The site on this PepSY domain-containing protein from Thalassospira poses a problem of mixed chemistry. It is mostly helical surface, where alanines, a threonine and a methionine lie among glutamates, lysines and glutamines, so a binder has to cover a modest nonpolar patch while accommodating the polar groups around it. The binder here is a nanobody of 114 residues. All structures are computed, and every binding outcome is a judgment of a predicted interface rather than a measurement.

The target sequence is: MLKILAAVVALSTYGFLPTLASAEEVSCNAPKDQWQKPEALQTMLEAKGWKVKRIKTEDGCYEVYALDDKGERVETFFDPASLEAVNKKDGD

The starting nanobody is: QVQLVETGGGLVQPGGSLRLSCTASGFTFSSKYMTWYRQAPGKQRELVAVINPDGGNANYTDSVRGRFTISRDNTKNMVYLQMNSLKPEDTAVYYCNVLGGRSWGQGTQVTVSS

Modelled complex:
């Protein structure tokens, strides 16, 4: 008795691993006792040639409304402890 | 890998002057904004001054404006803080850093007291 061997077609599974993951929006989480004053952030940005219009607190970050050094309008989030720019979800 | 060594602190009377120095390594110094911070006992570390990479533009917090001058020497990887007209409220440990830097030196103590 001849048994027919079923050819196993190995379907190549393309990697679809989401680079998720932790790809959720970044927010600021510096402890309040490490926060620098908004004046420090303004001092730094002005040294970079920015014209700061407003700084407000949003989601544990400083949100800055300004003209950058090229005169372009920007809304940028900053870590209130390190004063580094961070990626932030727009408030849509 | 980032190393910051602050020197030049000391005890001085009100109205006196000090010049702080900072030697920096572990990054491309000439391409970075450099800063001075200070931390008084029981207070948060606060920005004092910032200088752009080529040294042509500096800014200061209002508490020190007109009294302190930040400068840099890119050939020596050094940043300086000239402090004039010192007040007791300037008493703190002073730290230099690269803008956004997460590593800190030991700082240098400045004490302004009679």
């Amino acid at each position: 008795m001849l048994k027919i061997l079923a050819a196993v077609v190995a379907l190549s599974t393309y990697g679809f691993l989401p680079t998720l993951a932790s790809a959720e929006e970044v927010s600021c989480n510096a402890p309040k006792d490490q926060w620098q004053k908004p004046e420090a952030l303004q001092t730094m940005l002005e040294a970079k040639g920015w014209k700061v219009k407003r700084i407000k607190t949003e989601d544990g970050c400083y949100e800055v409304y300004a003209l950058d050094d090229k005169g372009e309008r920007v809304e940028t989030f900053f870590d209130p402890a390190s004063l580094e720019a961070v990626n932030k979800k727009d408030g849509d | 890998q980032v190393q910051l060594v602050e020197t030049g602190g000391g005890l001085v009377q009100p109205g006196g002057s000090l010049r702080l120095s900072c030697t920096a390594s572990g990054f491309t110094f000439s391409s970075k904004y450099m800063t001075w911070y200070r931390q008084a006992p029981g207070k948060q570390r606060e920005l004092v001054a910032v200088i752009n990479p080529d040294g042509g533009n500096a800014n200061y917090t209002d508490s020190v404006r007109g009294r302190f001058t930040i400068s840099r020497d890119n050939t020596k990887n050094m940043v300086y803080l000239q402090m004039n007209s010192l007040k007791p409220e300037d008493t703190a440990v002073y730290y230099c850093n690269v803008l956004g830097g997460r590593s800190w030196g030991q700082g240098t103590q400045v004490t302004v007291s009679s």

Numbering runs sequentially along each chain and follows no antibody scheme. In the starting model, the nanobody's CDR residues Tyr33, Val50, Asn57, Asn59 and Leu99 gather around the target helix from Thr43 to Lys48. The framework joins in: its Leu47 rests on target Ala40 and Thr43, its Tyr37 hydrogen-bonds to Gln36, and its Gln44 bonds to the backbone of Asp33 and Trp35. Each candidate is made from the best design so far, the incumbent, and compared with it.

The first candidate carries Asn59→Lys in CDR2. The asparagine lies against target Thr43 and Ala47, and hydrogen-bonds to Glu46 and the Thr43 backbone. If this substitution goes ahead, the incumbent is expected to remain the better binder. The lysine variant has no reliable pose. Although a positive charge near Glu46 looks attractive, the long side chain may not fit so close to the helix.

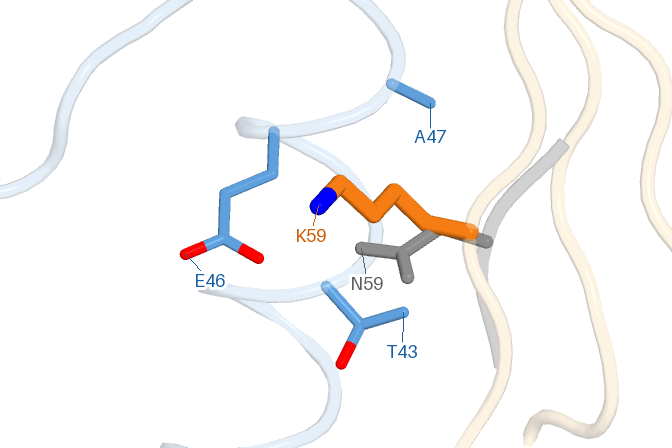
Asn59→Lys beside target Thr43, Glu46 and Ala47, with the old side chain in gray, the new one in orange and target residues in blue. These views use one predicted model apiece and draw its polar contacts as dashes; the discussion ignores those that don't recur across predictions.

Asn59→Ser replaces the same asparagine, with its contacts to target Thr43, Glu46 and Ala47. Under this substitution, the modelled interface becomes much stronger, and the candidate takes over as incumbent. Serine sits against all three residues and hydrogen-bonds to the backbone of both Thr43 and Ala47, though the bond to Glu46 is gone. Binder Tyr33 and Asn57 also gain packing against target Ala47, and Asn57 adds a bond to the Glu46 backbone. The shorter side chain probably lets this whole face settle closer to the helix.

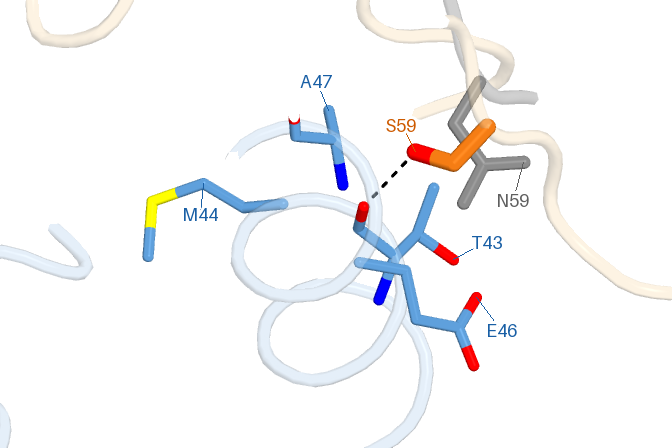
Asn59→Ser with target Thr43, Met44, Glu46 and Ala47.

In CDR1, Tyr33→Trp changes a ring that leans on target Ala47 and Lys48. Predicted affinity is severely compromised. The model cannot place this variant with any certainty, which suggests that the larger indole does not fit the space the tyrosine occupies.

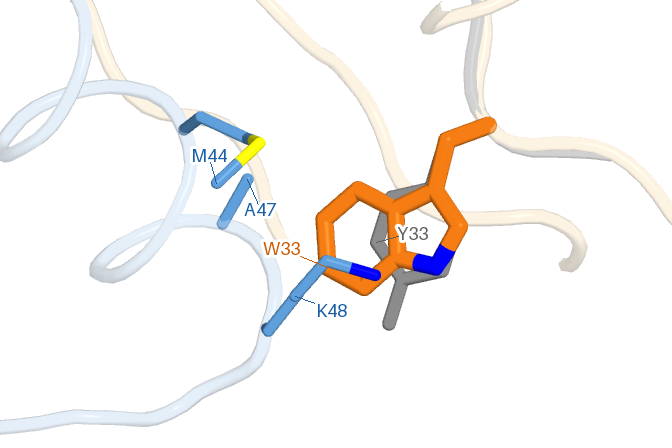
Tyr33→Trp, laid onto the earlier design's pose, with target Met44, Ala47 and Lys48.

Ser59→Tyr exchanges the serine that touches target Glu46 and bonds to the backbone of Thr43 and Ala47. Compared with the incumbent, it is predicted to reduce affinity sharply. No trustworthy complex emerges. With serine ahead of asparagine, and both lysine and tyrosine losing ground, the simplest reading is that position 59 has little room.

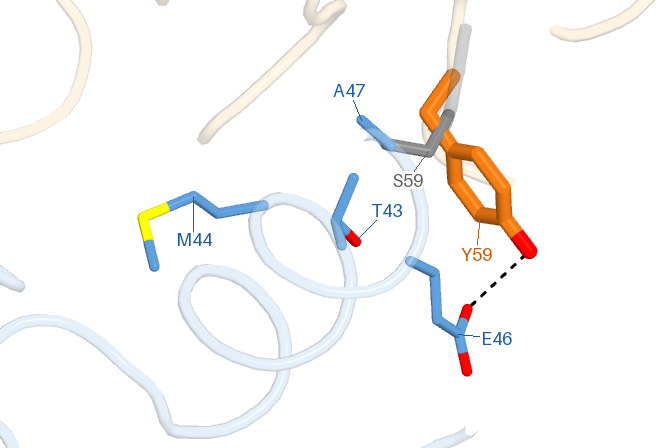
Ser59→Tyr with target Thr43, Met44, Glu46 and Ala47.

Asn57→Arg alters a CDR2 residue that contacts target Ala47 and hydrogen-bonds to the backbone of Glu46 and Ala47. With this change, the incumbent is predicted to be outperformed, so Arg57 is carried forward alongside Ser59. The arginine gives up those hydrogen bonds and lies over Ala47 and Gly49, where the helix runs into a loop. Its reach across the helix end may explain the gain, since no salt bridge appears.

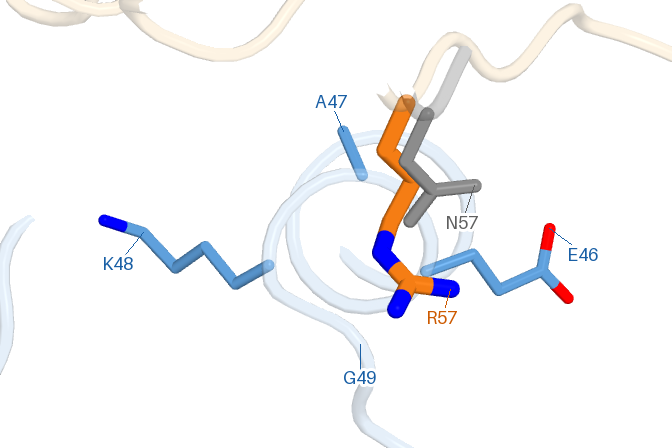
Asn57→Arg with target Glu46, Ala47, Lys48 and Gly49.

Tyr33→Phe removes the hydroxyl from the ring that meets target Ala47 and Lys48. The computed interface becomes neither appreciably stronger nor weaker, and the incumbent keeps its tyrosine. Phenylalanine touches the same two residues, so the ring seems to do the work, with little help from the hydroxyl.

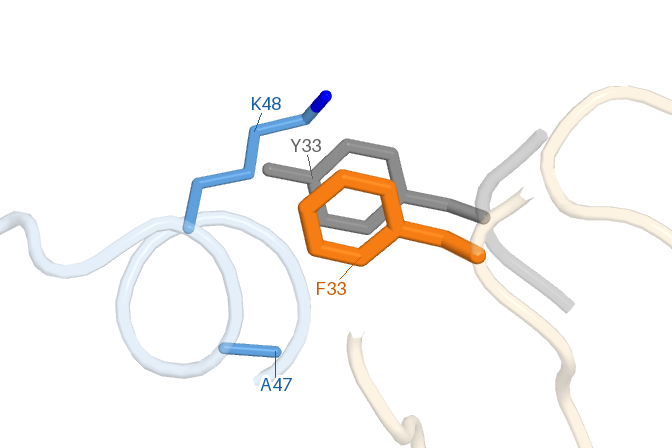
Tyr33→Phe with target Ala47 and Lys48.

The next candidate, Val50→Phe, changes a CDR2 valine seated against target Thr43 and Ala47. Its expected affinity is heavily compromised. The nanobody adopts a different pose, in which the phenylalanine contacts target Met44 instead. Thr43 and Ala47 are one helical turn apart, and a ring presumably cannot nestle against them as valine does without displacing the binder.

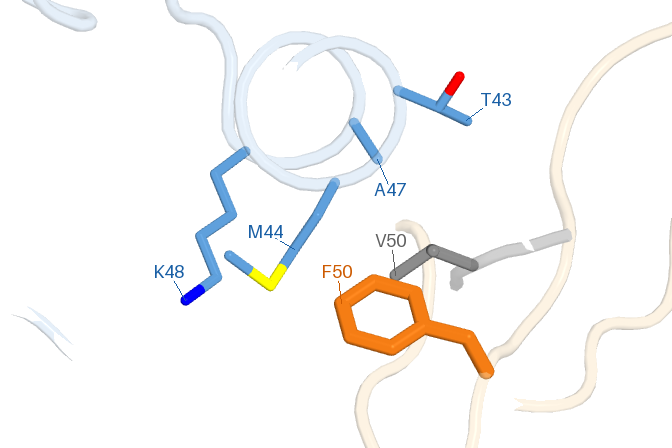
Val50→Phe with target Thr43, Met44, Ala47 and Lys48.

Val50→Gln puts an amide in place of the valine's contact with target Thr43 and Ala47. Relative to the incumbent, it is predicted to lower affinity greatly. The binding geometry is too uncertain to yield contacts. Extra length is a plausible cause, perhaps compounded by the cost of taking a polar group out of water.

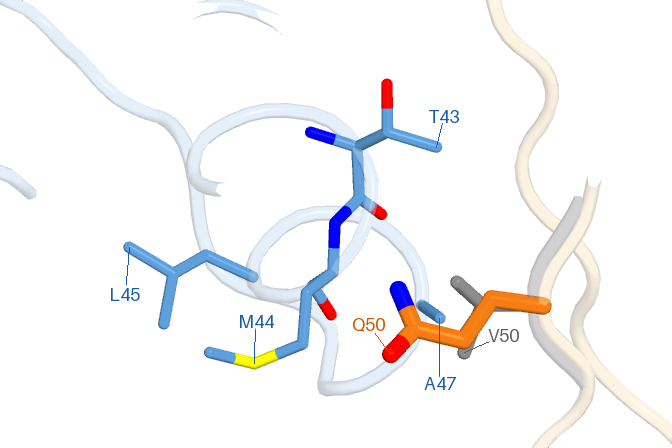
Val50→Gln, laid onto the earlier design's pose, with target Thr43, Met44, Leu45 and Ala47.

Tyr33→Asn trades the ring on target Ala47 and Lys48 for a short polar side chain. If it is made, the incumbent is expected to be by far the better binder. The variant finds no dependable placement. Asparagine probably cannot replace the flat surface that a ring offers to the alanine methyl and the lysine's hydrocarbon stem.

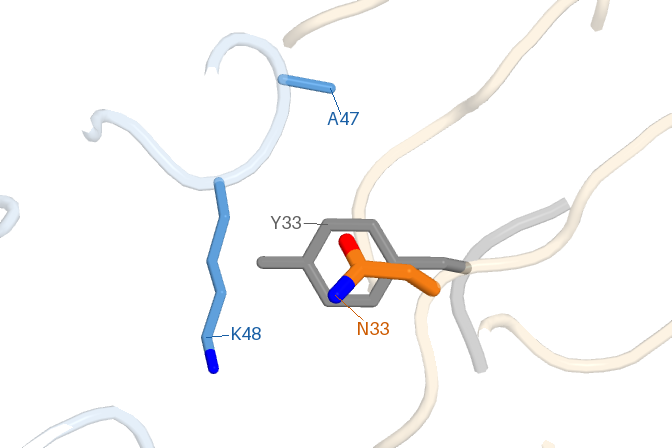
Tyr33→Asn with target Ala47 and Lys48.

Tyr33→Trp comes up again, now with Arg57 in the binder and the tyrosine still resting on target Ala47 and Lys48. Under this substitution, the predicted interface becomes much weaker. The pose is again unresolved. Seeing the same result with either residue at position 57 suggests that the difficulty lies with the indole itself.

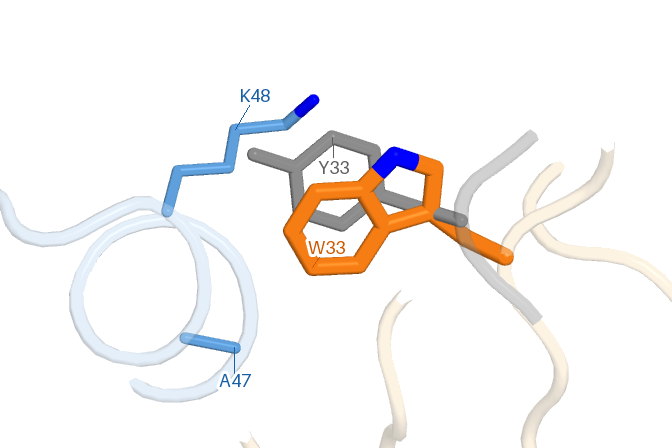
Tyr33→Trp with target Ala47 and Lys48.

Asn52→Phe changes a CDR2 asparagine that only grazes target Ala47. Computed affinity falls steeply, and no convincing bound arrangement is found. So faint a contact does not explain the loss. The asparagine may help shape its own loop, or the ring may crowd its neighbors, but both ideas are conjecture.

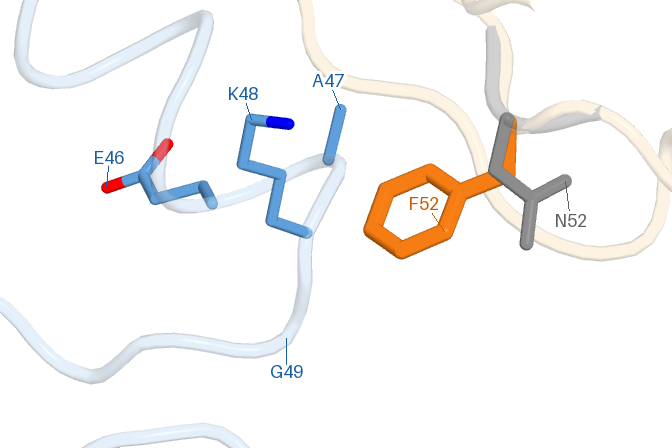
Asn52→Phe, laid onto the earlier design's pose, with target Glu46, Ala47, Lys48 and Gly49.

Val50→Met brings a flexible, nonpolar chain to the spot where valine meets target Thr43 and Ala47. Against the incumbent, it is predicted to cost a great deal of affinity. The model does not settle on a pose. Since methionine is hydrophobic, size or shape looks a likelier problem at this position than polarity alone.

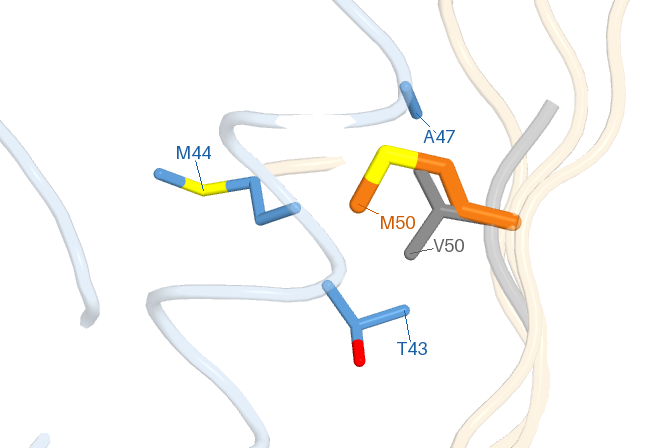
Val50→Met with target Thr43, Met44 and Ala47.

Tyr33→Ser keeps a hydroxyl but omits the ring that covers target Ala47 and Lys48. Should it go ahead, the incumbent is predicted to stay well in front. Serine makes no consistent contact with the target, apparently because it is too short to reach. This agrees with the phenylalanine and asparagine results in pointing to the ring as the useful part.

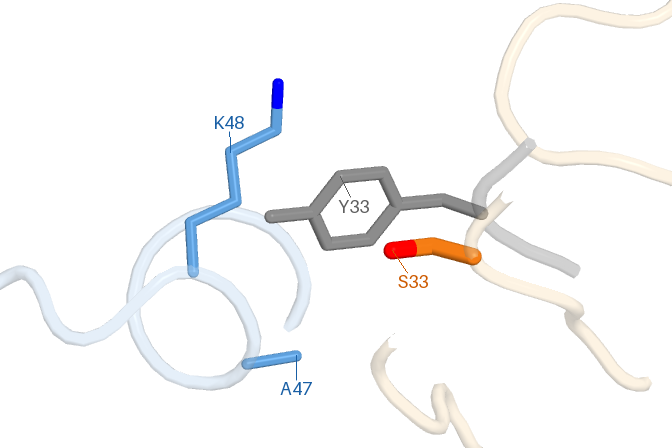
Tyr33→Ser with target Ala47 and Lys48.

Ser31→Thr adds a methyl group to a CDR1 residue that has no persistent contact with the target. The modelled interface stays about as strong as before, and serine is retained. Threonine does not engage the target either, as one might expect of a conservative change outside the contact surface.

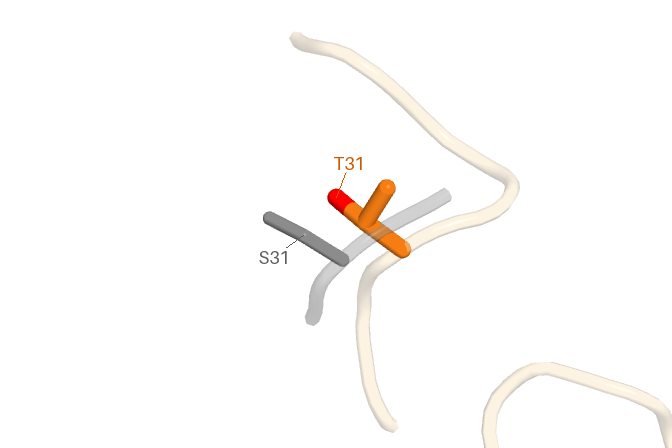
Ser31→Thr, with no target residue near enough to be drawn.

Val50→Leu adds one carbon to the side chain lying against target Thr43 and Ala47. Predicted affinity is badly compromised, and the variant cannot be positioned reliably. Like phenylalanine, glutamine and methionine, leucine is longer than valine and lacks its branch at the beta carbon. The site probably needs a compact residue, although these candidates do not separate size from branching.

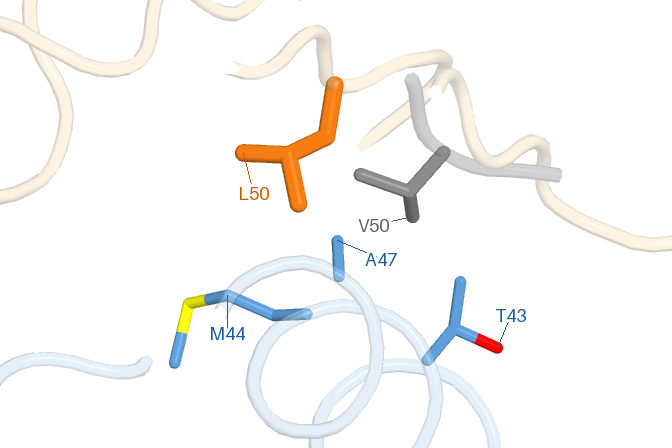
Val50→Leu with target Thr43, Met44 and Ala47.

In CDR3, Leu99→Glu puts an acid in place of a leucine that touches target Met44. Compared with the incumbent, it is predicted to enhance affinity, and it is kept. The glutamate still lies against Met44 and now forms a salt bridge with target Lys48. Its methylenes likely preserve enough of the nonpolar contact while the carboxylate pairs with the charge one turn along the helix.

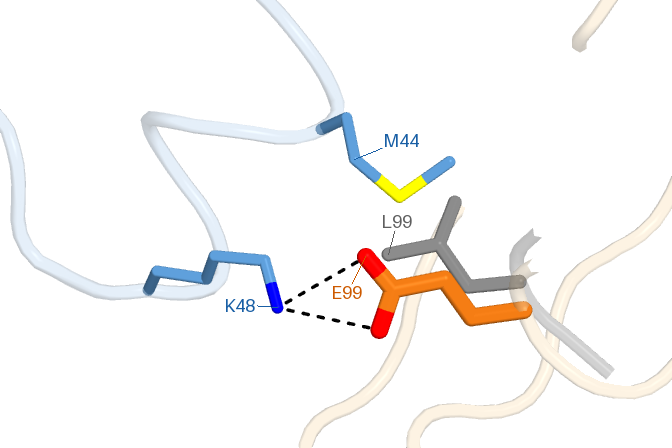
Leu99→Glu with target Met44 and Lys48.

The best design overall therefore carries Asn57→Arg + Asn59→Ser + Leu99→Glu. It is predicted to bind far better than the starting nanobody, and its interface is modelled with confidence.

Its sequence is: QVQLVETGGGLVQPGGSLRLSCTASGFTFSSKYMTWYRQAPGKQRELVAVINPDGGRASYTDSVRGRFTISRDNTKNMVYLQMNSLKPEDTAVYYCNVEGGRSWGQGTQVTVSS

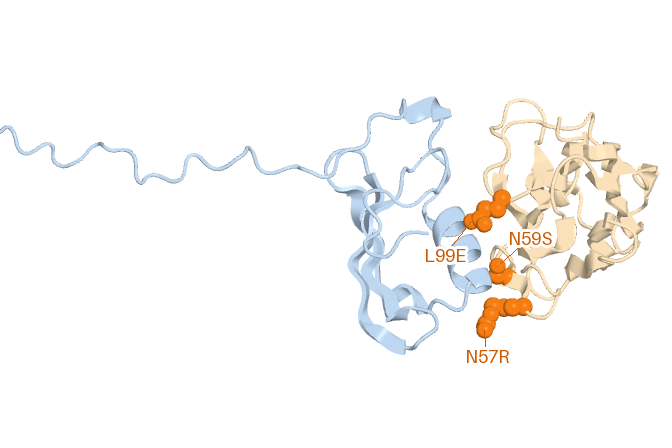
The whole final complex, with the target in pale blue, the binder in pale orange and the side chains that differ from the start as orange spheres.

What the predictions favor is a close fit to the target helix from Thr43 to Lys48, centered on Ala47, which binder positions 33, 50, 57 and 59 all touch. The framework extends the interface, with binder Tyr37 on target Gln36, Gln44 on Trp35, Leu47 on Ala40 and Thr43, and Thr61 on Glu39 and Thr43. Binder Glu46 forms a salt bridge with target Lys37, and binder Asp62 makes a backbone hydrogen bond to target Glu39 despite their like charges. None of these framework positions is varied, so their preferences remain unknown.

Against the helix, the predictions favor a small hydrogen-bonding serine at binder position 59, a compact valine at 50, and a single aromatic ring, tyrosine or phenylalanine, at 33. Around that core they favor longer, charged residues: arginine at 57 to cover target Ala47 and Gly49, and glutamate at 99 to touch target Met44 while pairing with Lys48. They argue against long or bulky side chains at 50 and 59, tryptophan or small polar residues at 33, and phenylalanine in place of Asn52.